Side-chain changes in a nanobody directed at a Bacteroides protein

The target is a dinitrogenase iron-molybdenum cofactor biosynthesis domain-containing protein from an unclassified Bacteroides, possibly one domain of it: MKKIAIPMANRDVCDHFEEFQYFLIYDFENPACIREVIKYPPYPEIEKIPAWLIDNGVTDIIARGIDYHLVKKLNHSKIHVFVGAKKKNPEFLVMDFLNKNLETDEQMCY

The starting binder is a nanobody (VHH), numbered sequentially along its chain: DVQLQASGGGSVQAGGSLRLSCVASQNILIFEIIGWYRQVPGSQRERVALISNDILIYAGSVEGRFTISRDNAKNSIYLQMNNLKPEDSAVYYCRAVRGREYWGQGTQVTVSS

Predicted starting complex, target first:
């Protein structure tokens, strides 16, 4: 079962992952009927975020800019990271993912 | 241009039901996303339920209680709201997106305990 997390700041997908204020989590139990939940991590420390995402059952992340070492840490925890997504409203990014049309840009990994 | 007219709000006791309607001035099949948002005073608008490419997306807070539907012949979408709670009280807006976004005027839903 897929659960996609998108890091958000000021109602936009973060330009850089570490700038998150909250996450939108999309639950795909029924691919025709998706559940969207807003989750606020209980602490701001970026090093605690991978464990928190695992605890929330996250399987995939759609992000724009993200630190390379963080991507590797997430991948070791079996969380796949789509890097360099376009700056769109999160619902369009989710639809791009479902349609297998999600554009990525590995050069936005730093 | 696109006009959206929302209606069906009102006052109801907790546990009650309401059905919201939104009529578009154009064929709703042209929209990438169409659906319902709500706003409580002092807060930002939040997504309630929307339709995109025949996929439904619900906020977790309303799943199982609210149902979004559409009638393409009437250029309309609906929000059936069952088992209403006081925290559902808000102004409900319909929204449609095709390149740019369009918002309805909103309809007030008030749920008393």
């Amino acid at each position: 079962m897929k659960k996609i997390a998108i890091p958000m700041a000021n109602r936009d997908v973060c330009d850089h992952f570490e700038e998150f204020q909250y996450f939108l989590i999309y639950d795909f139990e029924n691919p025709a009927c998706i559940r969207e939940v807003i989750k606020y991590p209980p602490y701001p420390e970026i090093e605690k975020i991978p464990a928190w995402l695992i605890d929330n059952g996250v399987t995939d992340i759609i992000a724009r800019g993200i630190d390379y070492h963080l991507v590797k840490k997430l991948n070791h925890s079996k969380i796949h990271v789509f890097v360099g997504a376009k700056k769109k409203n999160p619902e369009f990014l989710v639809m791009d993912f479902l349609n297998k049309n999600l554009e990525t840009d590995e050069q936005m990994c730093y | 241009d696109v006009q959206l007219q929302a209606s069906g709000g009102g006052s109801v006791q907790a546990g009650g039901s309401l059905r919201l309607s939104c009529v578009a001035s154009q064929n709703i099949l042209i929209f990438e996303i169409i659906g319902w948002y709500r706003q409580v005073p002092g807060s930002q608008r939040e997504r309630v339920a929307l339709i995109s490419n025949d996929i439904l997306i619900y906020a977790g807070s309303v799943e199982g209680r609210f149902t979004i539907s559409r009638d393409n012949a009437k250029n309309s979408i609906y929000l059936q709201m069952n088992n209403l709670k006081p925290e559902d009280s808000a102004v409900y807006y319909c929204r449609a997106v095709r390149g740019r976004e369009y918002w309805g005027q909103g309809t007030q839903v008030t749920v008393s305990s």

The site has two main parts. A target strand running from Cys33 to Glu36, preceded by Ala32 in a loop, offers backbone hydrogen bonds to the nanobody's CDR2. A neighbouring helix presents the acidic Glu91 and the nonpolar Phe92, Met95 and Leu98. The nanobody's framework also takes part: Arg47 forms salt bridges with target Glu36 and Glu91, Glu63 pairs with target Arg35, and Gln44 and Arg45 hydrogen-bond to target Arg11.

All structures and effects described here come from a predictive model, and real binding may differ. Each variant is compared with the parent sequence, meaning the best design up to that point.

The first variant is I55T, in CDR2, where the isoleucine packs against target Ile34, Met95 and Leu98. Predicted binding is about the same, and the change is not kept. Threonine still touches Ile34 and Met95 but exchanges Leu98 for Ala32, which suggests that a smaller, partly polar side chain can be accommodated here.

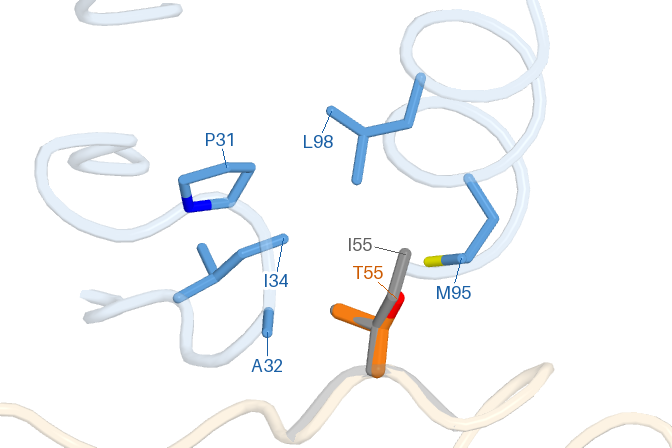
I55T beside target Ala32, Ile34, Met95 and Leu98, with the old side chain in gray, the new one in orange and target residues in blue. The close-ups each come from a single predicted structure, whose polar contacts are dashed; the text goes by what most predictions agree on, which may be fewer bonds.

A59L enlarges a CDR2 alanine that only grazes target Glu36. The variant ranks level with the parent sequence, so alanine stays. Leucine makes equally little contact with Glu36, and its extra carbon apparently finds nothing to cover.

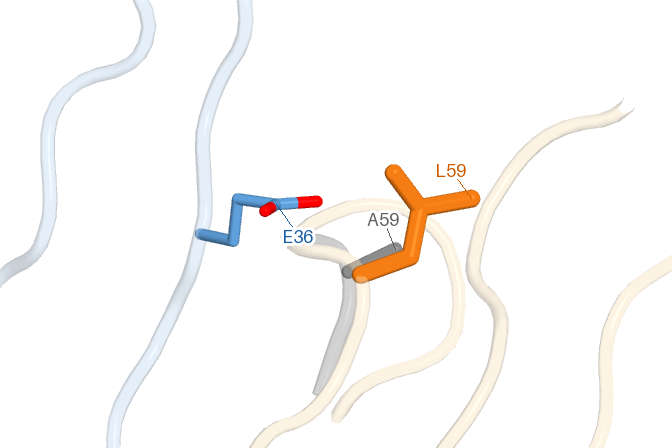
A59L near target Glu36.

In CDR3, V97H replaces a valine that rests on target Phe92. This variant is predicted to bind better and becomes the parent sequence. Histidine has the same partner, and its flat ring may meet the phenyl ring more favorably than a small branched side chain does.

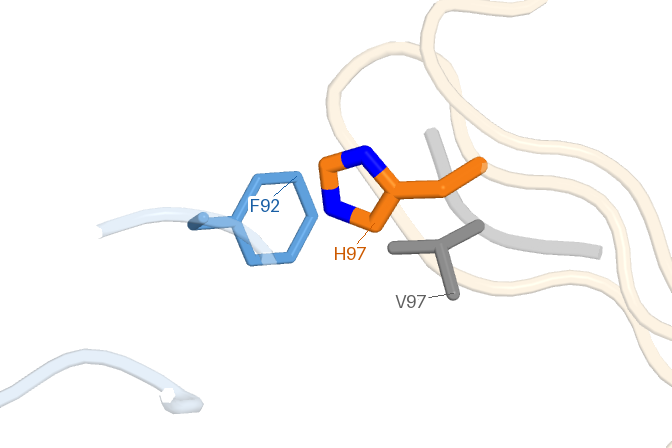
V97H next to target Phe92.

I55L swaps the CDR2 isoleucine, now lying against target Ile34 and Leu98, for its isomer. Predicted binding is far weaker, and the change is dropped. The model cannot place this variant with confidence. Leucine branches one carbon further from the backbone, which might matter, but the contacts do not account for so large an effect.

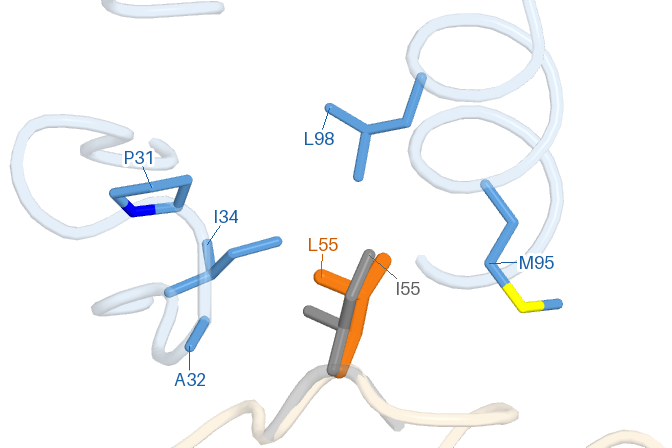
I55L among target Ala32, Ile34, Met95 and Leu98.

Y58W alters a CDR2 tyrosine that leans on target Cys33 while its backbone hydrogen-bonds to the backbone of Ile34 and Glu36. The variant ranks lower, and tyrosine is retained. No reliable binding arrangement emerges. One possibility is that the larger indole ring fits poorly beside the paired backbones.

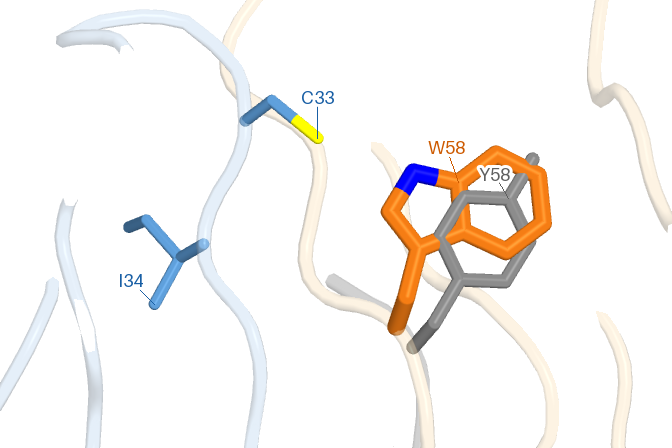
Y58W alongside target Cys33 and Ile34.

R98L removes a positive charge from CDR3, at an arginine with no lasting contact to the target. The ranking is essentially unchanged, and the parent sequence stands. Leucine does not engage the target either, so the position probably contributes little to recognition.

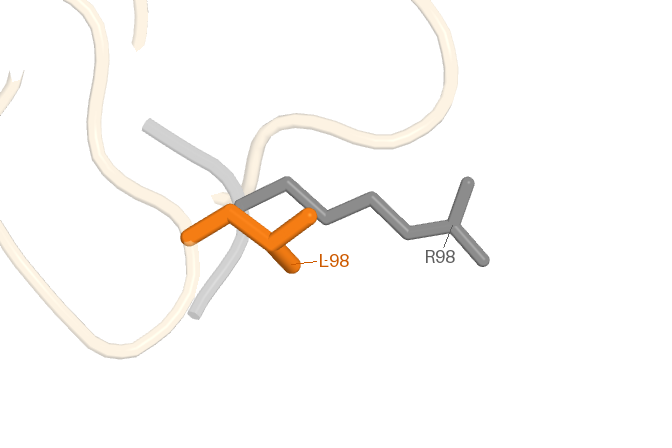
R98L, with no target residue near enough to be drawn.

H97L puts an aliphatic side chain in place of the CDR3 histidine that contacts target Phe92. It is predicted to bind worse, so histidine remains. The position of this variant on the target is uncertain. Since histidine outranks both valine and leucine, its ring shape or polarity seems more useful here than hydrophobicity alone.

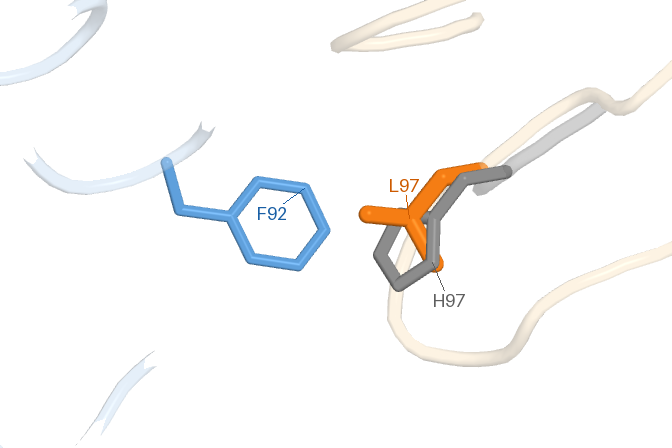
H97L next to target Phe92.

L56W changes a CDR2 leucine whose side chain touches target Cys33 and whose backbone pairs with Ala32 and Ile34. Predicted binding is weaker, and the variant is set aside. The model settles on no dependable complex. As at position 58, a broad, rigid ring may be hard to accommodate where the two backbones must lie close together.

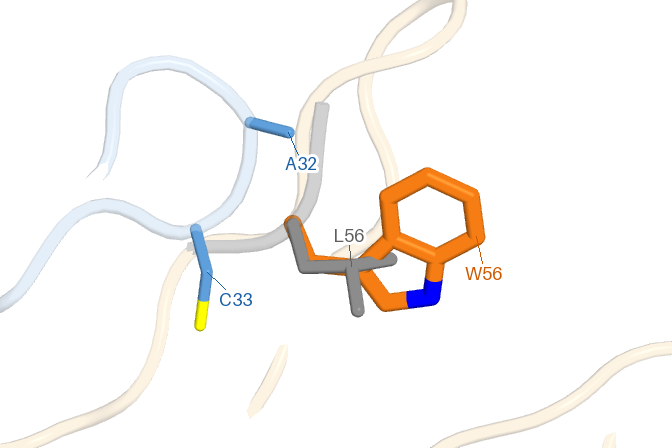
L56W beside target Ala32 and Cys33.

S52D introduces a negative charge at a CDR2 serine that sits against target Met95. The variant ranks far worse and is discarded. Its docking is too uncertain for contacts to be assigned. A carboxylate is costly to strip of water, and it would plausibly be unwelcome against methionine and near the acidic Glu91.

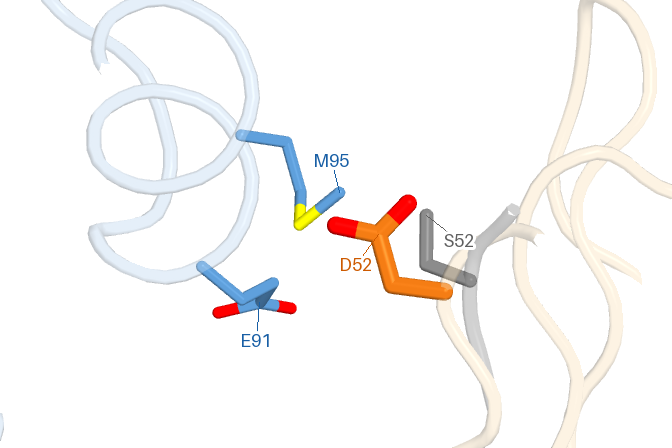
S52D, overlaid on the pose of the earlier design, near target Glu91 and Met95.

L56K gives a positive charge to the CDR2 position where leucine contacts target Cys33 and shares backbone hydrogen bonds with Ala32 and Ile34. Predicted binding is stronger, and lysine is carried forward. The backbone bonds persist, the packing on Cys33 disappears, and binder Arg45 regains a backbone hydrogen bond to target Arg11. Lysine forms no salt bridge, so the cause is unclear. A flexible side chain that is comfortable in water may leave the backbone pairing less hindered than leucine or tryptophan does.

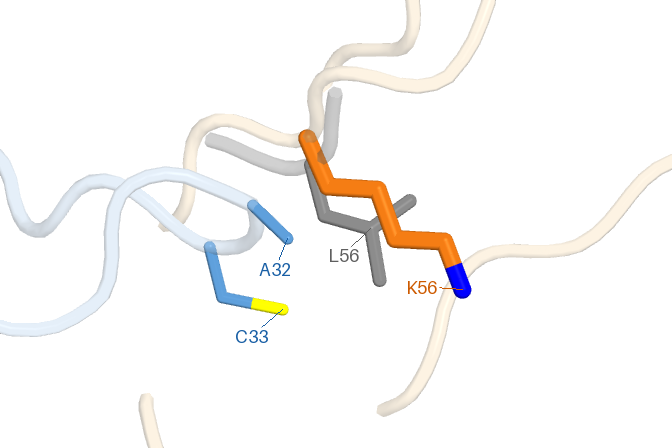
L56K beside target Ala32 and Cys33.

I55Y places an aromatic ring where the CDR2 isoleucine meets target Ile34, Met95 and Leu98. There is little difference in predicted binding, and isoleucine is kept. Tyrosine touches Ile34 and Leu98 but not Met95. With both threonine and tyrosine tolerated, neither size nor hydrophobicity offers a simple explanation for the result with leucine.

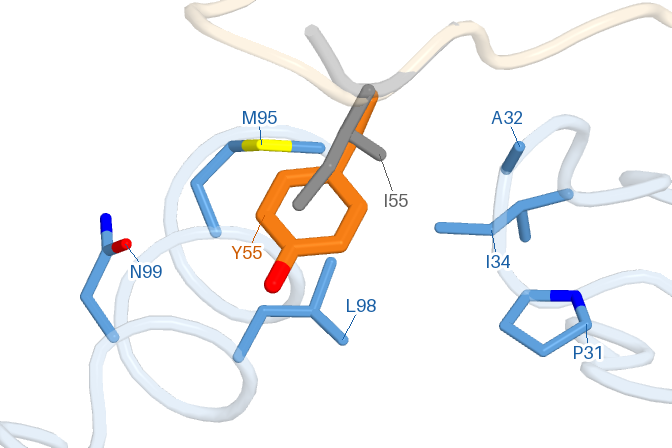
I55Y among target Ile34, Met95, Leu98 and Asn99.

S52I makes the small, polar CDR2 residue facing target Met95 larger and nonpolar. The variant ranks higher and takes over as the parent sequence. Isoleucine packs on Met95, while binder Ile55 gives up its contact with that residue. Elsewhere in the binder, Glu32 now rests on Met95, Asn53 hydrogen-bonds to target Asn99, and Arg95 packs against Glu91. A hydrocarbon side chain probably suits the methionine better than serine or aspartate, and it may help seat the surrounding loops on the helix.

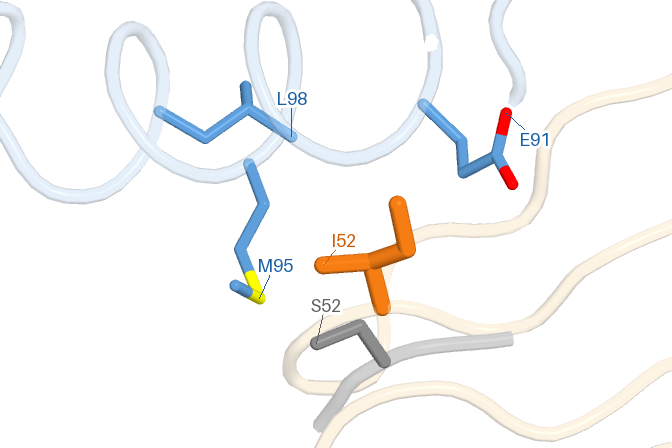
S52I facing target Glu91, Met95 and Leu98.

R95I replaces the CDR3 arginine that lies along target Glu91 and forms a salt bridge with it. This variant is predicted to bind worse, and arginine stays. Isoleucine makes no stable contact with the target, and binder Glu101 ends up close to Glu91. The likely cost is twofold, with an attraction lost and two negative charges left near each other.

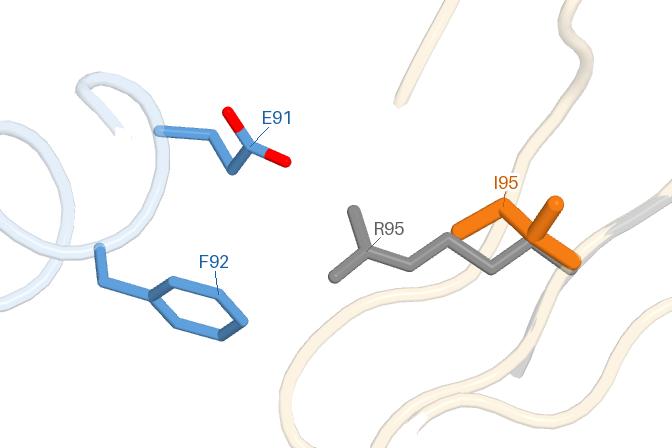
R95I near target Glu91 and Phe92.

In CDR1, I33R substitutes arginine for an isoleucine that touches target Glu91, Phe92 and Met95. Predicted binding is much weaker, and the change is not adopted. Arginine does form a salt bridge with Glu91 and still touches Phe92, but the neighbouring contacts rearrange. Binder Ile52 picks up Glu91 and Phe92, Ile55 returns to Met95, and Glu32 leaves Met95. The hydrogen bonds from binder Tyr37 to Glu91 and from Asn53 to Asn99 are lost. Glu91 already has arginine partners, so another may add too little to pay for disturbing the fit.

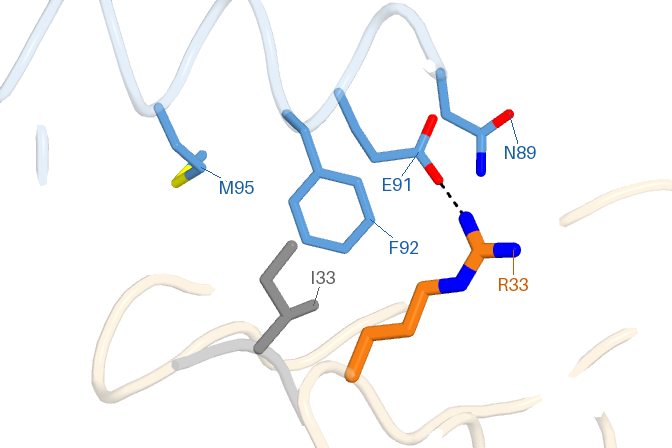
I33R near target Asn89, Glu91, Phe92 and Met95.

E32F exchanges the CDR1 glutamate resting on target Met95 for an aromatic residue. It ranks worse than the parent sequence, which keeps its glutamate. Phenylalanine also packs on Met95, ordinarily a good partner for an aromatic ring, so the contacts leave this result unexplained.

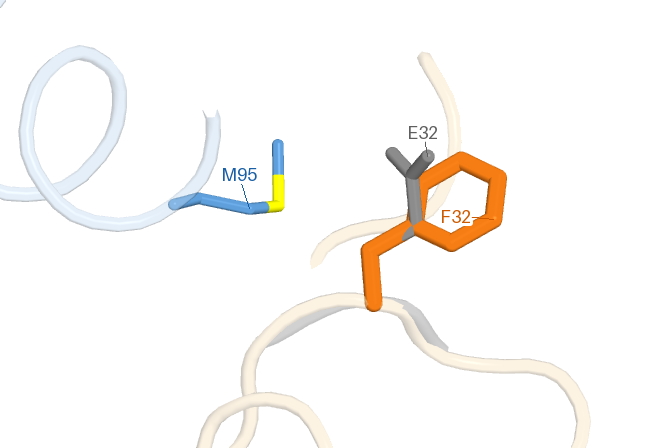
E32F next to target Met95.

L50Q puts an amide at a CDR2 position where leucine packs against target Glu91. The variant ranks far lower and is not pursued. Glutamine hydrogen-bonds to Glu91, but binder Arg47 loses its salt bridge to that residue, Arg95 stops packing on it, and binder Glu101 draws close to it. The new hydrogen bond appears to come at the expense of a more valuable arrangement of charges.

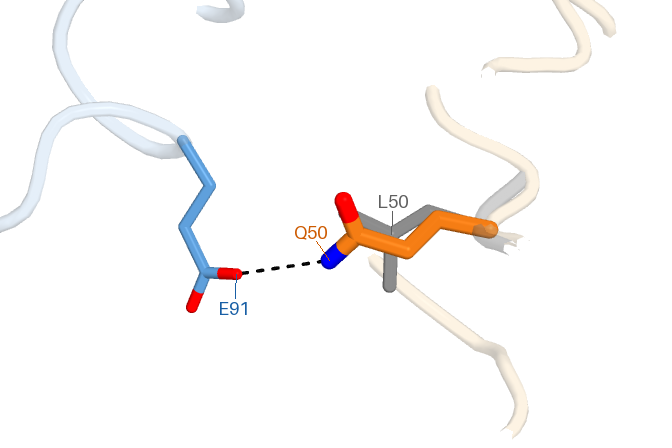
L50Q next to target Glu91.

I33L shifts the branch point of the CDR1 isoleucine that contacts target Glu91, Phe92 and Met95. Predicted binding is stronger, and leucine enters the parent sequence. It touches only Glu91, but binder Ile52 now reaches Leu98, and Arg95 moves its packing from Glu91 to Phe92 while keeping its salt bridge. Leucine may let its neighbours fit the helix better without introducing a charge, as arginine did.

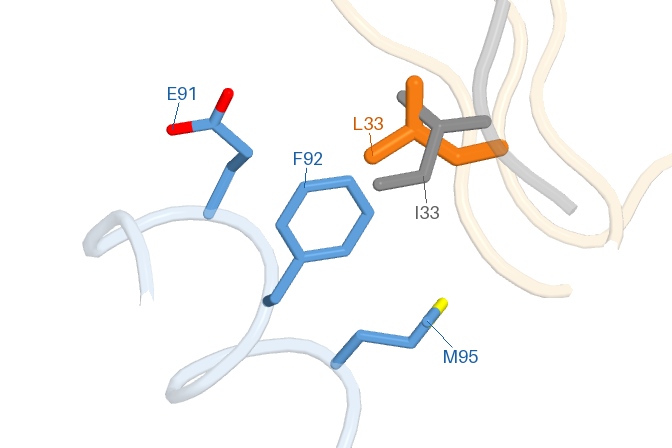
I33L near target Glu91, Phe92 and Met95.

The best design overall carries I33L/S52I/L56K/V97H. It ranks far better than the starting nanobody, and its interface is modelled with confidence. Its sequence is: DVQLQASGGGSVQAGGSLRLSCVASQNILIFELIGWYRQVPGSQRERVALIINDIKIYAGSVEGRFTISRDNAKNSIYLQMNNLKPEDSAVYYCRAHRGREYWGQGTQVTVSS

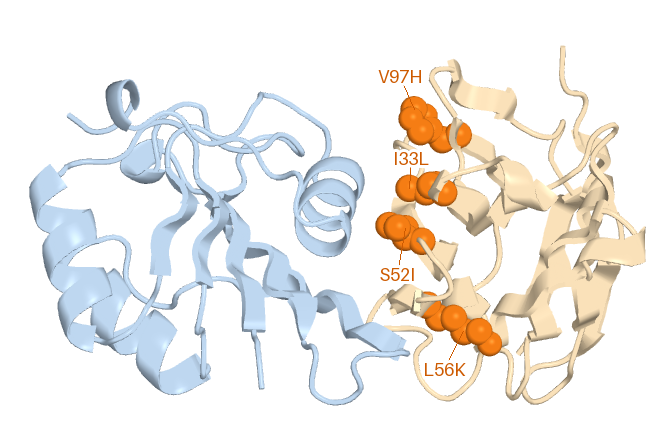
The final complex, with the target in pale blue, the binder in pale orange and the side chains that differ from the start as orange spheres.

Along the target strand, the predictions favor a binder that pairs its backbone with Ala32, Ile34 and Glu36, here through Lys56, Tyr58 and Gly60. Lysine is preferred at position 56 and tyrosine at 58, with tryptophan disfavored at both. Binder Ile55 and Ile57 cover target Ile34. Position 55 also accepts threonine or tyrosine, but not leucine. The framework contacts with target Arg11, Arg35 and Glu36 are present in both the starting and final designs, although no variant tests them directly.

On the helix, the predictions favor surrounding target Glu91 with salt bridges from binder Arg47 and Arg95, a hydrogen bond from Tyr37, and nonpolar side chains at positions 33 and 50, leucine being the best tried at each. Target Met95 and Leu98 are best met by a hydrophobic residue such as isoleucine at binder position 52, with glutamate preferred to phenylalanine at 32, and target Phe92 by histidine at 97. The changes to avoid are an acid at 52, the loss of arginine at 95, and new charged or polar partners for Glu91 that displace its existing ones.